# A minibinder against an actinomycete VOC family protein

The target was a protein of the vicinal oxygen chelate (VOC) family from Actinomycetes, or possibly one domain of it.

Target sequence: MTVERINHVVLWVSDVNRSADFYCSVLGLSVIERHGDEKAFLRSPVSPNHHDLGLFRAARAEGAVPGAPGMYHTAWQCDALTDLVGIRERLIAADAFLGGTDHGATKSLYAKDPDGLEFEVMWLTPKETWVEGRQPLGPLDLEGELRRADNGCGDGAR

Its site combined a long loop from Arg134 to Asp141, a strand surface around Leu98, Gly99 and Tyr110, and a helix bearing Arg88 and Ile92. Tyr72, His103 and Glu118 offered further polar groups.

The starting minibinder had 71 residues: GKPNYSFNNEKEVDFLAERVFPEYLPYAKEDPEYREGMIKIVEKIIEYAEEKGYKKAAERFKELLEKIENL

A model of the two together, with the target as the first chain:
């Protein structure tokens, strides 16, 4: 007996409407329900869930102490590599982008929200391309990944 | 060939040195083959940072490289 997957995340945030605007802008979510300045519920347009993200107004201004137990980051998955290109541009425009990494099986963008909460936006490579063992860590090369995707059907040798 | 990384500025390179690579040091300590791969990648990042004039990021990665080599 087991769970199937994570369904949604709820965040304490300092300003619900600011955070809702932020996540809608950078992740393409929509607000499906809002309760004044106290709560908002957001969903991806392609999600089967009732909501993917809840934003609840924090009673206190203090956040978690760095290095203390707490949530490290959330991770959001994209369907296509090209989604990462557009999302990276939105994150940079929002002054939220931290950096990109290549984890082998995943290509990842790291960002912070208006409260400094870290999150990841990633693309999962096709399962048939995964290798056994530890994946090499490296900097993200979106241009190189896009060139390989464009050539992937016919690219047999380099 | 030269690495063609998608960095816009020095802060993005710094993020890798400060936040990302340190999380993988335990793997490099336990696995010499993984460590050797990490050294090669870090050396390429240093070369990139120096070509771009990202002096602080290059120094951070050189410090990281020394730490990896002494694992």
């Amino acid at each position: 007996m087991t769970v199937e997957r994570i369904n949604h995340v709820v965040l304490w945030v300092s300003d619900v409407n600011r955070s809702a605007d932020f996540y809608c802008s950078v992740l393409g979510l929509s607000v499906i329900e809002r309760h004044g300045d106290e709560k908002a519920f957001l969903r991806s347009p392609v999600s089967p869930n009732h909501h993917d993200l809840g934003l609840f107004r924090a009673a206190r201004a203090e956040g978690a102490v760095p290095g203390a137990p707490g949530m490290y980051h959330t991770a959001w998955q994209c369907d296509a590599l090209t989604d990462l290109v557009g999302i990276r541009e939105r994150l940079i425009a929002a002054d939220a982008f931290l950096g990109g990494t290549d984890h082998g099986a995943t290509k990842s963008l790291y960002a912070k929200d208006p409260d400094g909460l870290e999150f990841e936006v990633m693309w999962l490579t096709p399962k048939e391309t995964w290798v056994e063992g530890r994946q090499p860590l490296g900097p993200l090369d979106l241009e190189g990944e896009l060139r390989r995707a464009d050539n992937g059907c016919g690219d047999g040798a380099r | 060939g030269k690495p063609n990384y998608s960095f816009n500025n020095e802060k993005e390179v710094d993020f890798l040195a400060e936040r990302v690579f340190p999380e993988y040091l335990p793997y490099a300590k336990e696995d010499p083959e993984y460590r050797e791969g990490m050294i090669k990648i870090v050396e390429k990042i240093i070369e990139y940072a120096e070509e771009k004039g990202y002096k602080k990021a290059a120094e951070r990665f050189k410090e990281l490289l020394e730490k990896i080599e002494n694992l």

It met the site with an N-terminal loop, two helices and the loop between them. Below, residues numbered 72 or higher belong to the target, and all lower numbers to the binder. All structures and binding outcomes here came from computation, and none from measurement. Each mutant was compared with the working design, the best one up to that point.

## The N-terminal loop and helix 2

Y5F/N8E/L16N was predicted to diminish binding sharply. Phe5 lay against the target's Pro139 as tyrosine had, and Glu8 gained a salt bridge to Arg88. In helix 1, Leu16 had packed on Pro139, whereas Asn16 hydrogen-bonded to Thr101 and the Gly100 backbone. Farther away, the binder's Tyr27 and Glu30 let go of Arg134. The new polar bonds may have been poor payment for lost nonpolar packing, though no single edit could be blamed.

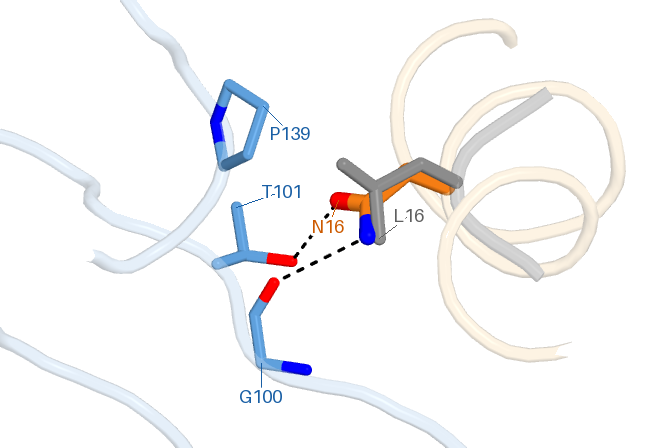
L16N near target Gly100, Thr101 and Pro139, with the old side chain gray, the new one orange and target residues blue. Only one of the repeated predictions is pictured each time, with dashes for its possible hydrogen bonds; the text counts only contacts that most of the models share.

S6T, in the N-terminal loop, was predicted to be advantageous. Thr6 kept serine's main-chain hydrogen bond with the target's Leu140 and its bond to the Leu142 backbone. The backbone bond to Arg88 disappeared, but Thr6 now packed on Leu142, and Asn8 settled against Ile92. Threonine probably helped by adding a methyl group beside a leucine while retaining the hydroxyl. This mutant became the working design.

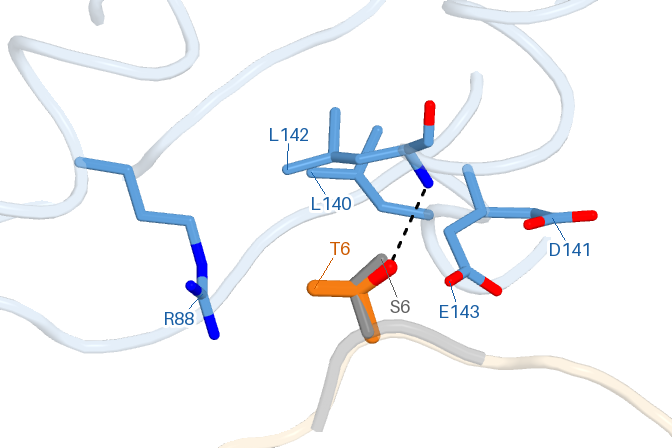
S6T among target Arg88, Leu140, Asp141, Leu142 and Glu143.

Y34I, in helix 2, was expected to reduce affinity greatly. Isoleucine still touched the target's Arg134, and the binder's Glu33 even gained a salt bridge to it, but Glu12 left Gly99 and Leu16 left Thr101. A flat ring may support arginine better than a short, branched side chain does, although the contacts did not fully explain so large a loss.

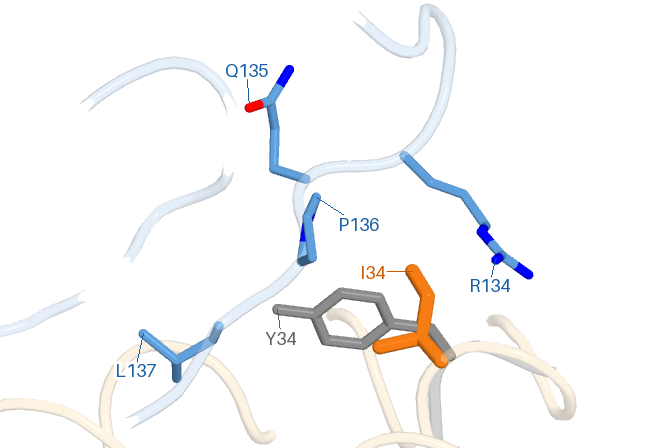
Y34I beside target Arg134, Gln135, Pro136 and Leu137.

The combination F7I/N8Q/M38V was predicted to be severely damaging. Beforehand, Phe7 had rested on the target's Pro139 and Asn8 on Ile92, while Met38 in helix 2 had no consistent partner. The mutant could not be placed reliably on the target, leaving no new contacts from which to identify a cause.

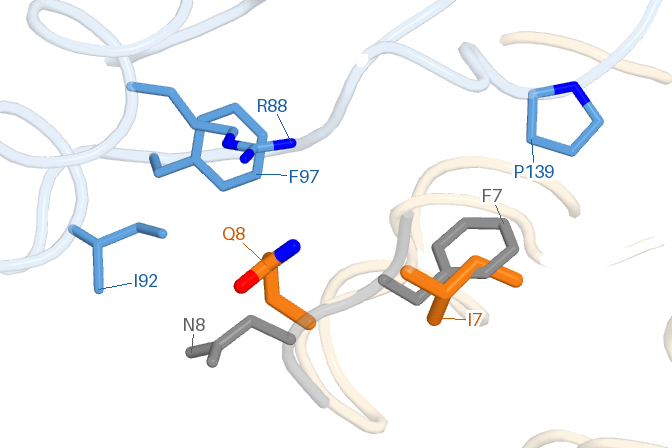
N8Q and F7I with target Arg88, Ile92, Phe97 and Pro139.

## The helical face and position 8

With E12M/F15V/Y24M, all in helix 1, predicted binding fell steeply. Glu12 had paired with the target's Arg88 and packed on Phe97 and Gly99. Phe15 had covered Leu98, Gly99 and Tyr110, and Tyr24 had contacted Leu137 and hydrogen-bonded to His103. No dependable complex emerged. Glycine leaves a strand surface open to a broad ring, so the much smaller valine may have left a gap, but the other edits could have mattered as much.

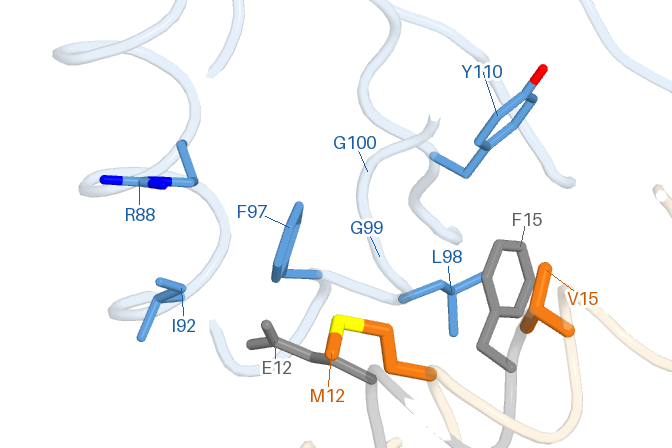
E12M and F15V with target Arg88, Ile92, Phe97, Leu98, Gly99, Gly100 and Tyr110.

I41V was predicted to be tolerated, with essentially no change. Both side chains in helix 2 only grazed the target's Leu137, Gly138 and Pro139, so removing a methyl group presumably cost little. Thr6 picked up contact with Arg88, but the working design kept Ile41.

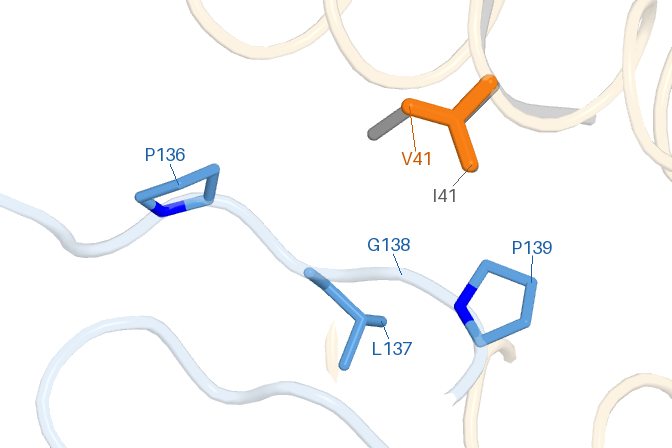
I41V next to target Pro136, Leu137, Gly138 and Pro139.

A large drop in affinity was expected for N8L. Asn8 had packed on the target's Ile92, but Leu8 merely brushed Pro139. Thr6 also lost its hydrogen bonds to Leu140 and Leu142 and its packing on Leu142. Leucine might seem a natural partner for isoleucine, yet here it appeared to displace the binder's loop and undo a neighbour's interactions.

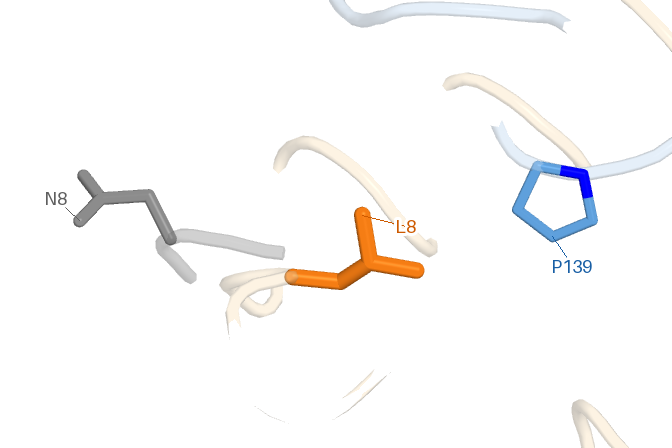
N8L and target Pro139, with the old binder superimposed on the new pose.

## Position 19 and the flanking contacts

R19K, in helix 1, was predicted to diminish binding. Arg19 had formed a salt bridge with the target's Glu118 and had both packed on and hydrogen-bonded to Tyr72. Lys19 kept only a faint contact with Tyr72, and Asn8 came away from Ile92. Since the charge was unchanged, the reach and flat, hydrogen-bonding guanidinium group of arginine were probably what counted.

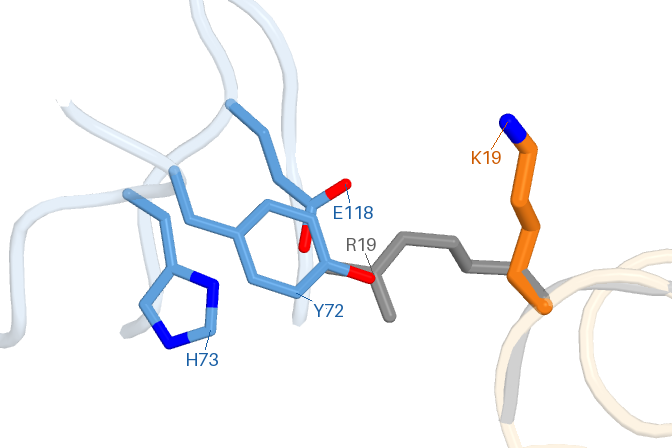
R19K facing target Tyr72, His73 and Glu118.

N4V/I41V left predicted binding about level. In the N-terminal loop, Asn4 had hydrogen-bonded to the target's Glu143, whereas Val4 just skimmed Asp141. Val41 remained at the fringe of the target's long loop. The Asn4 bond seemed dispensable, as exposed hydrogen bonds competing with water often are. Neither edit was kept.

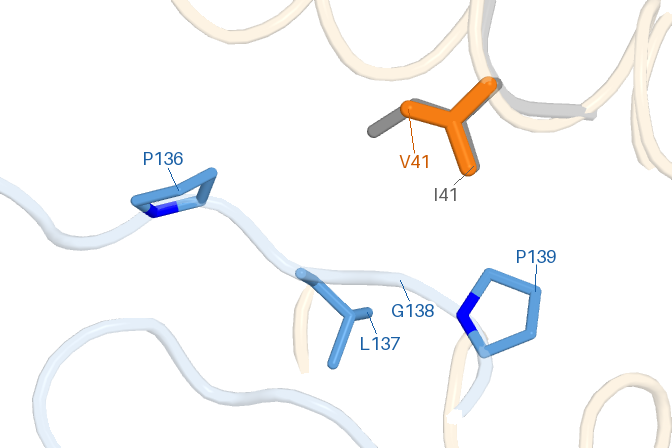
I41V alongside target Pro136, Leu137, Gly138 and Pro139.

R19N/D31G was expected to reduce affinity drastically. The edits removed the side chains that formed salt bridges from Arg19 to the target's Glu118 and from Asp31, between the helices, to Arg134. The mutant had no trustworthy bound arrangement. Asparagine is short and neutral, and glycine may loosen a loop, so either could have contributed.

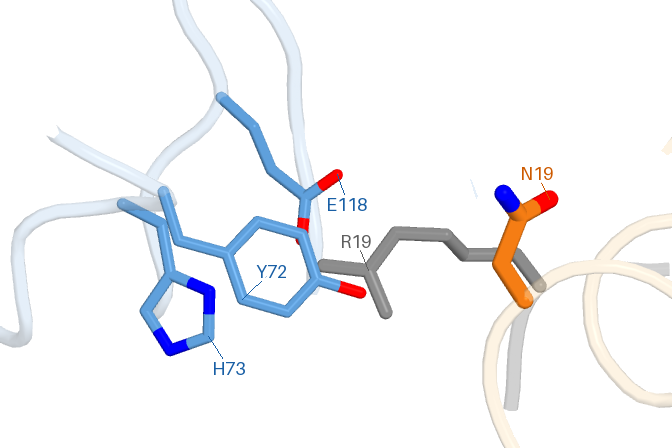
R19N with target Tyr72, His73 and Glu118.

For E12I/I45Q, the prediction was heavy damage to binding. Glu12 had lain by the target's Arg88 and Phe97, and Ile45 in helix 2 had packed on Pro139. The mutant's position on the target was uncertain. Making a charged position nonpolar and a nonpolar one polar plausibly mismatched both surfaces, but their effects could not be separated.

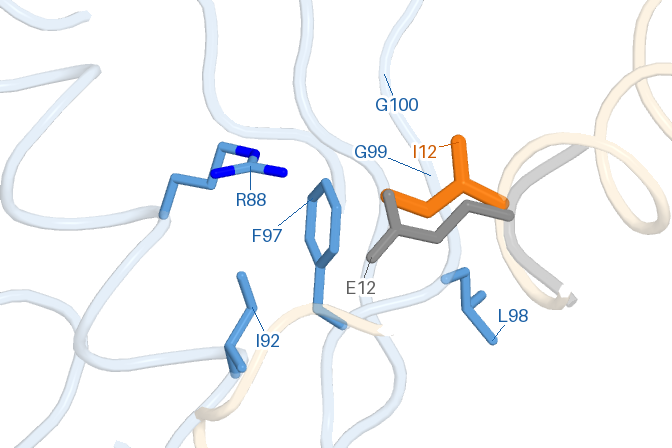
E12I, overlaid on the earlier design's pose, with target Arg88, Ile92, Phe97, Leu98, Gly99 and Gly100.

## Along the target's long loop

F7I/N8Q/D31E was predicted to boost binding. Ile7 only lightly touched the target's Arg88 and Pro139, Gln8 maintained the packing on Ile92, and Glu31 preserved the salt bridge to Arg134. Thr6 gained packing on Arg88, while Glu12 lost its salt bridge there and Leu16 left Thr101. These contacts gave no clear reason for the gain. F7I/N8Q had fared very differently alongside M38V, which showed how much the accompanying edits could matter. All three edits entered the working design.

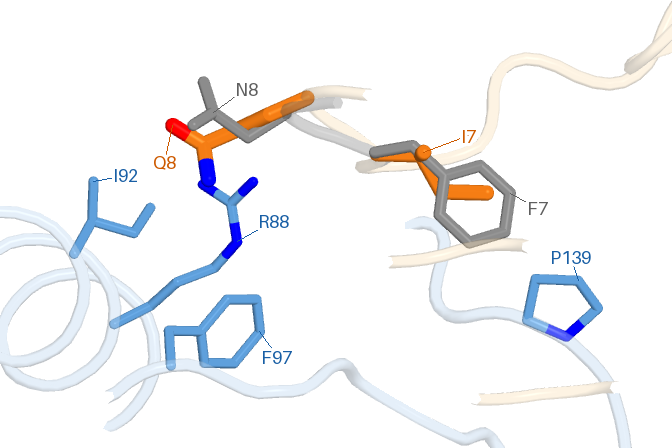
N8Q and F7I near target Arg88, Ile92, Phe97 and Pro139.

In this new background, I41V was predicted to be neutral. Ile41 had lightly contacted the target from Pro136 to Pro139, and valine did the same except at Pro136. So slight a difference fitted the unchanged outcome, and isoleucine stayed.

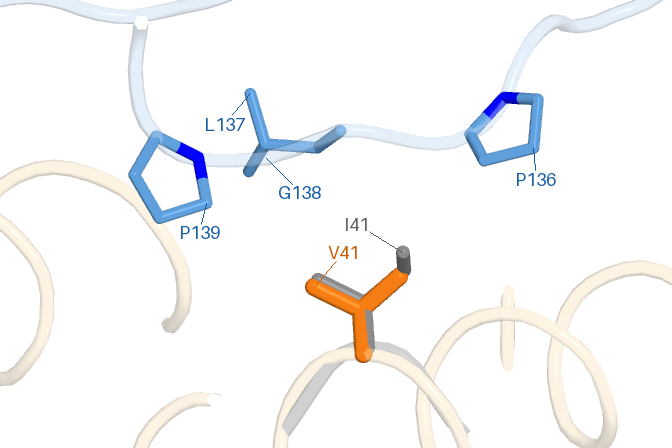
I41V by the target loop residues Pro136, Leu137, Gly138 and Pro139.

F21E/M38V was expected to enhance affinity. Phe21 in helix 1 had packed on the target's Leu137, whereas Glu21 had no regular partner. Val38, unlike methionine, packed on Pro136. The binder's Tyr24 switched its hydrogen bond from His103 to the Leu137 backbone, Val20 left Thr101, and Glu23 lost its bond to Tyr72. The smaller side chains may have let the helices fit the long loop more closely, though neither edit was tested alone. Both were carried forward, so the working design now held all of F7I/N8Q/M38V, a set predicted to be damaging in an earlier background.

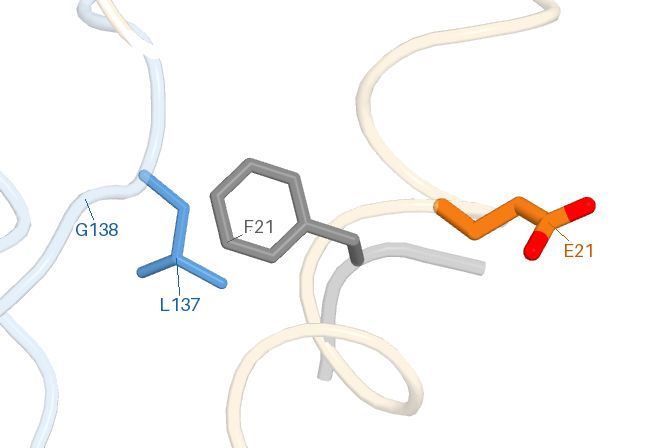
F21E beside target Leu137 and Gly138.

Weaker binding was predicted for T6F/E23L. Thr6 had packed on the target's Arg88 and Leu142 and hydrogen-bonded to the Leu140 and Leu142 backbone, but Phe6 made no lasting contact. Instead, binder residues Pro3, Asn4 and Tyr5 met Asp141. In helix 1, Leu23 packed on Leu137, which glutamate had scarcely reached. The bulky ring, lacking a hydroxyl, probably shifted the loop and outweighed that added packing.

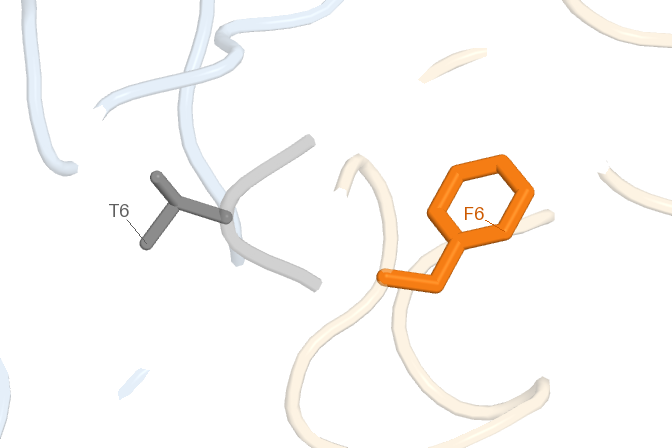
T6F, with the old binder superimposed on the new pose and no target residue near enough to draw.

E12F/F15M/Y34M was predicted to be strongly damaging. Glu12 had contacted the target's Phe97, Phe15 the strand surface at Leu98, Gly99 and Tyr110, and Tyr34 both Arg134 and Pro136. No credible binding geometry was found. Flexible methionines may have replaced the rings poorly, in keeping with earlier edits at positions 15 and 34, although the large Phe12 could also have interfered.

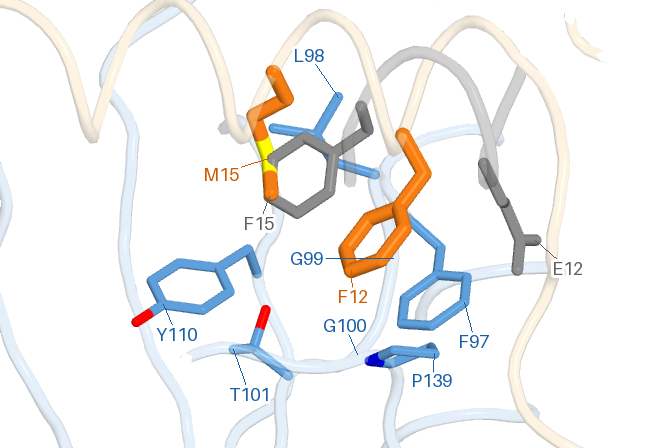
E12F and F15M with target Phe97, Leu98, Gly99, Gly100, Thr101, Tyr110 and Pro139.

## What the target asked of a binder

The best design carried S6T/F7I/N8Q/F21E/D31E/M38V. It was predicted to bind far better than the start, with a confidently modelled interface.

Final sequence: GKPNYTIQNEKEVDFLAERVEPEYLPYAKEEPEYREGVIKIVEKIIEYAEEKGYKKAAERFKELLEKIENL

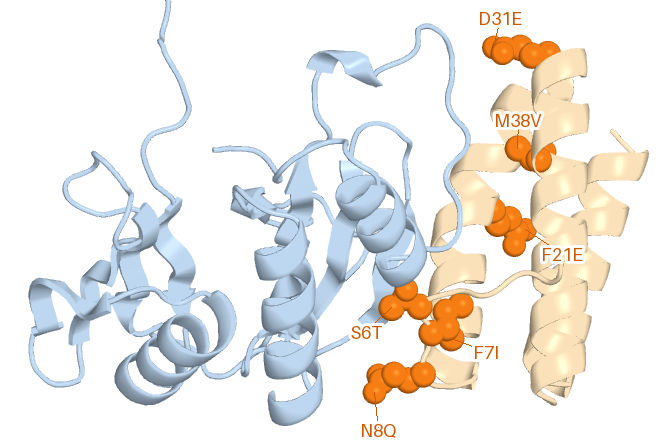
The final complex, with the target pale blue, the binder pale orange and side chains that differ from the start shown as orange spheres.

The predictions favored a binder that followed the target's long loop. Single edits gave the clearest support to threonine at position 6, against the Leu140–Leu142 backbone, arginine at 19, facing Glu118, and tyrosine at 34, against Arg134. Position 8, beside Ile92, suited a polar amide better than leucine.

Less directly, they favored an aromatic ring at 15 over the strand surface, an acidic residue at 31 for Arg134, and tyrosine at 24 against Leu137. Nonpolar side chains at 16, 38 and 45 covered Pro139 and Pro136, with Tyr5 also resting on Pro139. Positions 4 and 41 tolerated valine.

The changes to avoid were bulk at 6, leucine at 8, shorter side chains at 19 and loss of the ring at 34. Nonpolar residues at 12, polar ones at 16 or 45, and loss of the ring at 15 or 24 also accompanied large predicted losses, but only in combination with other edits.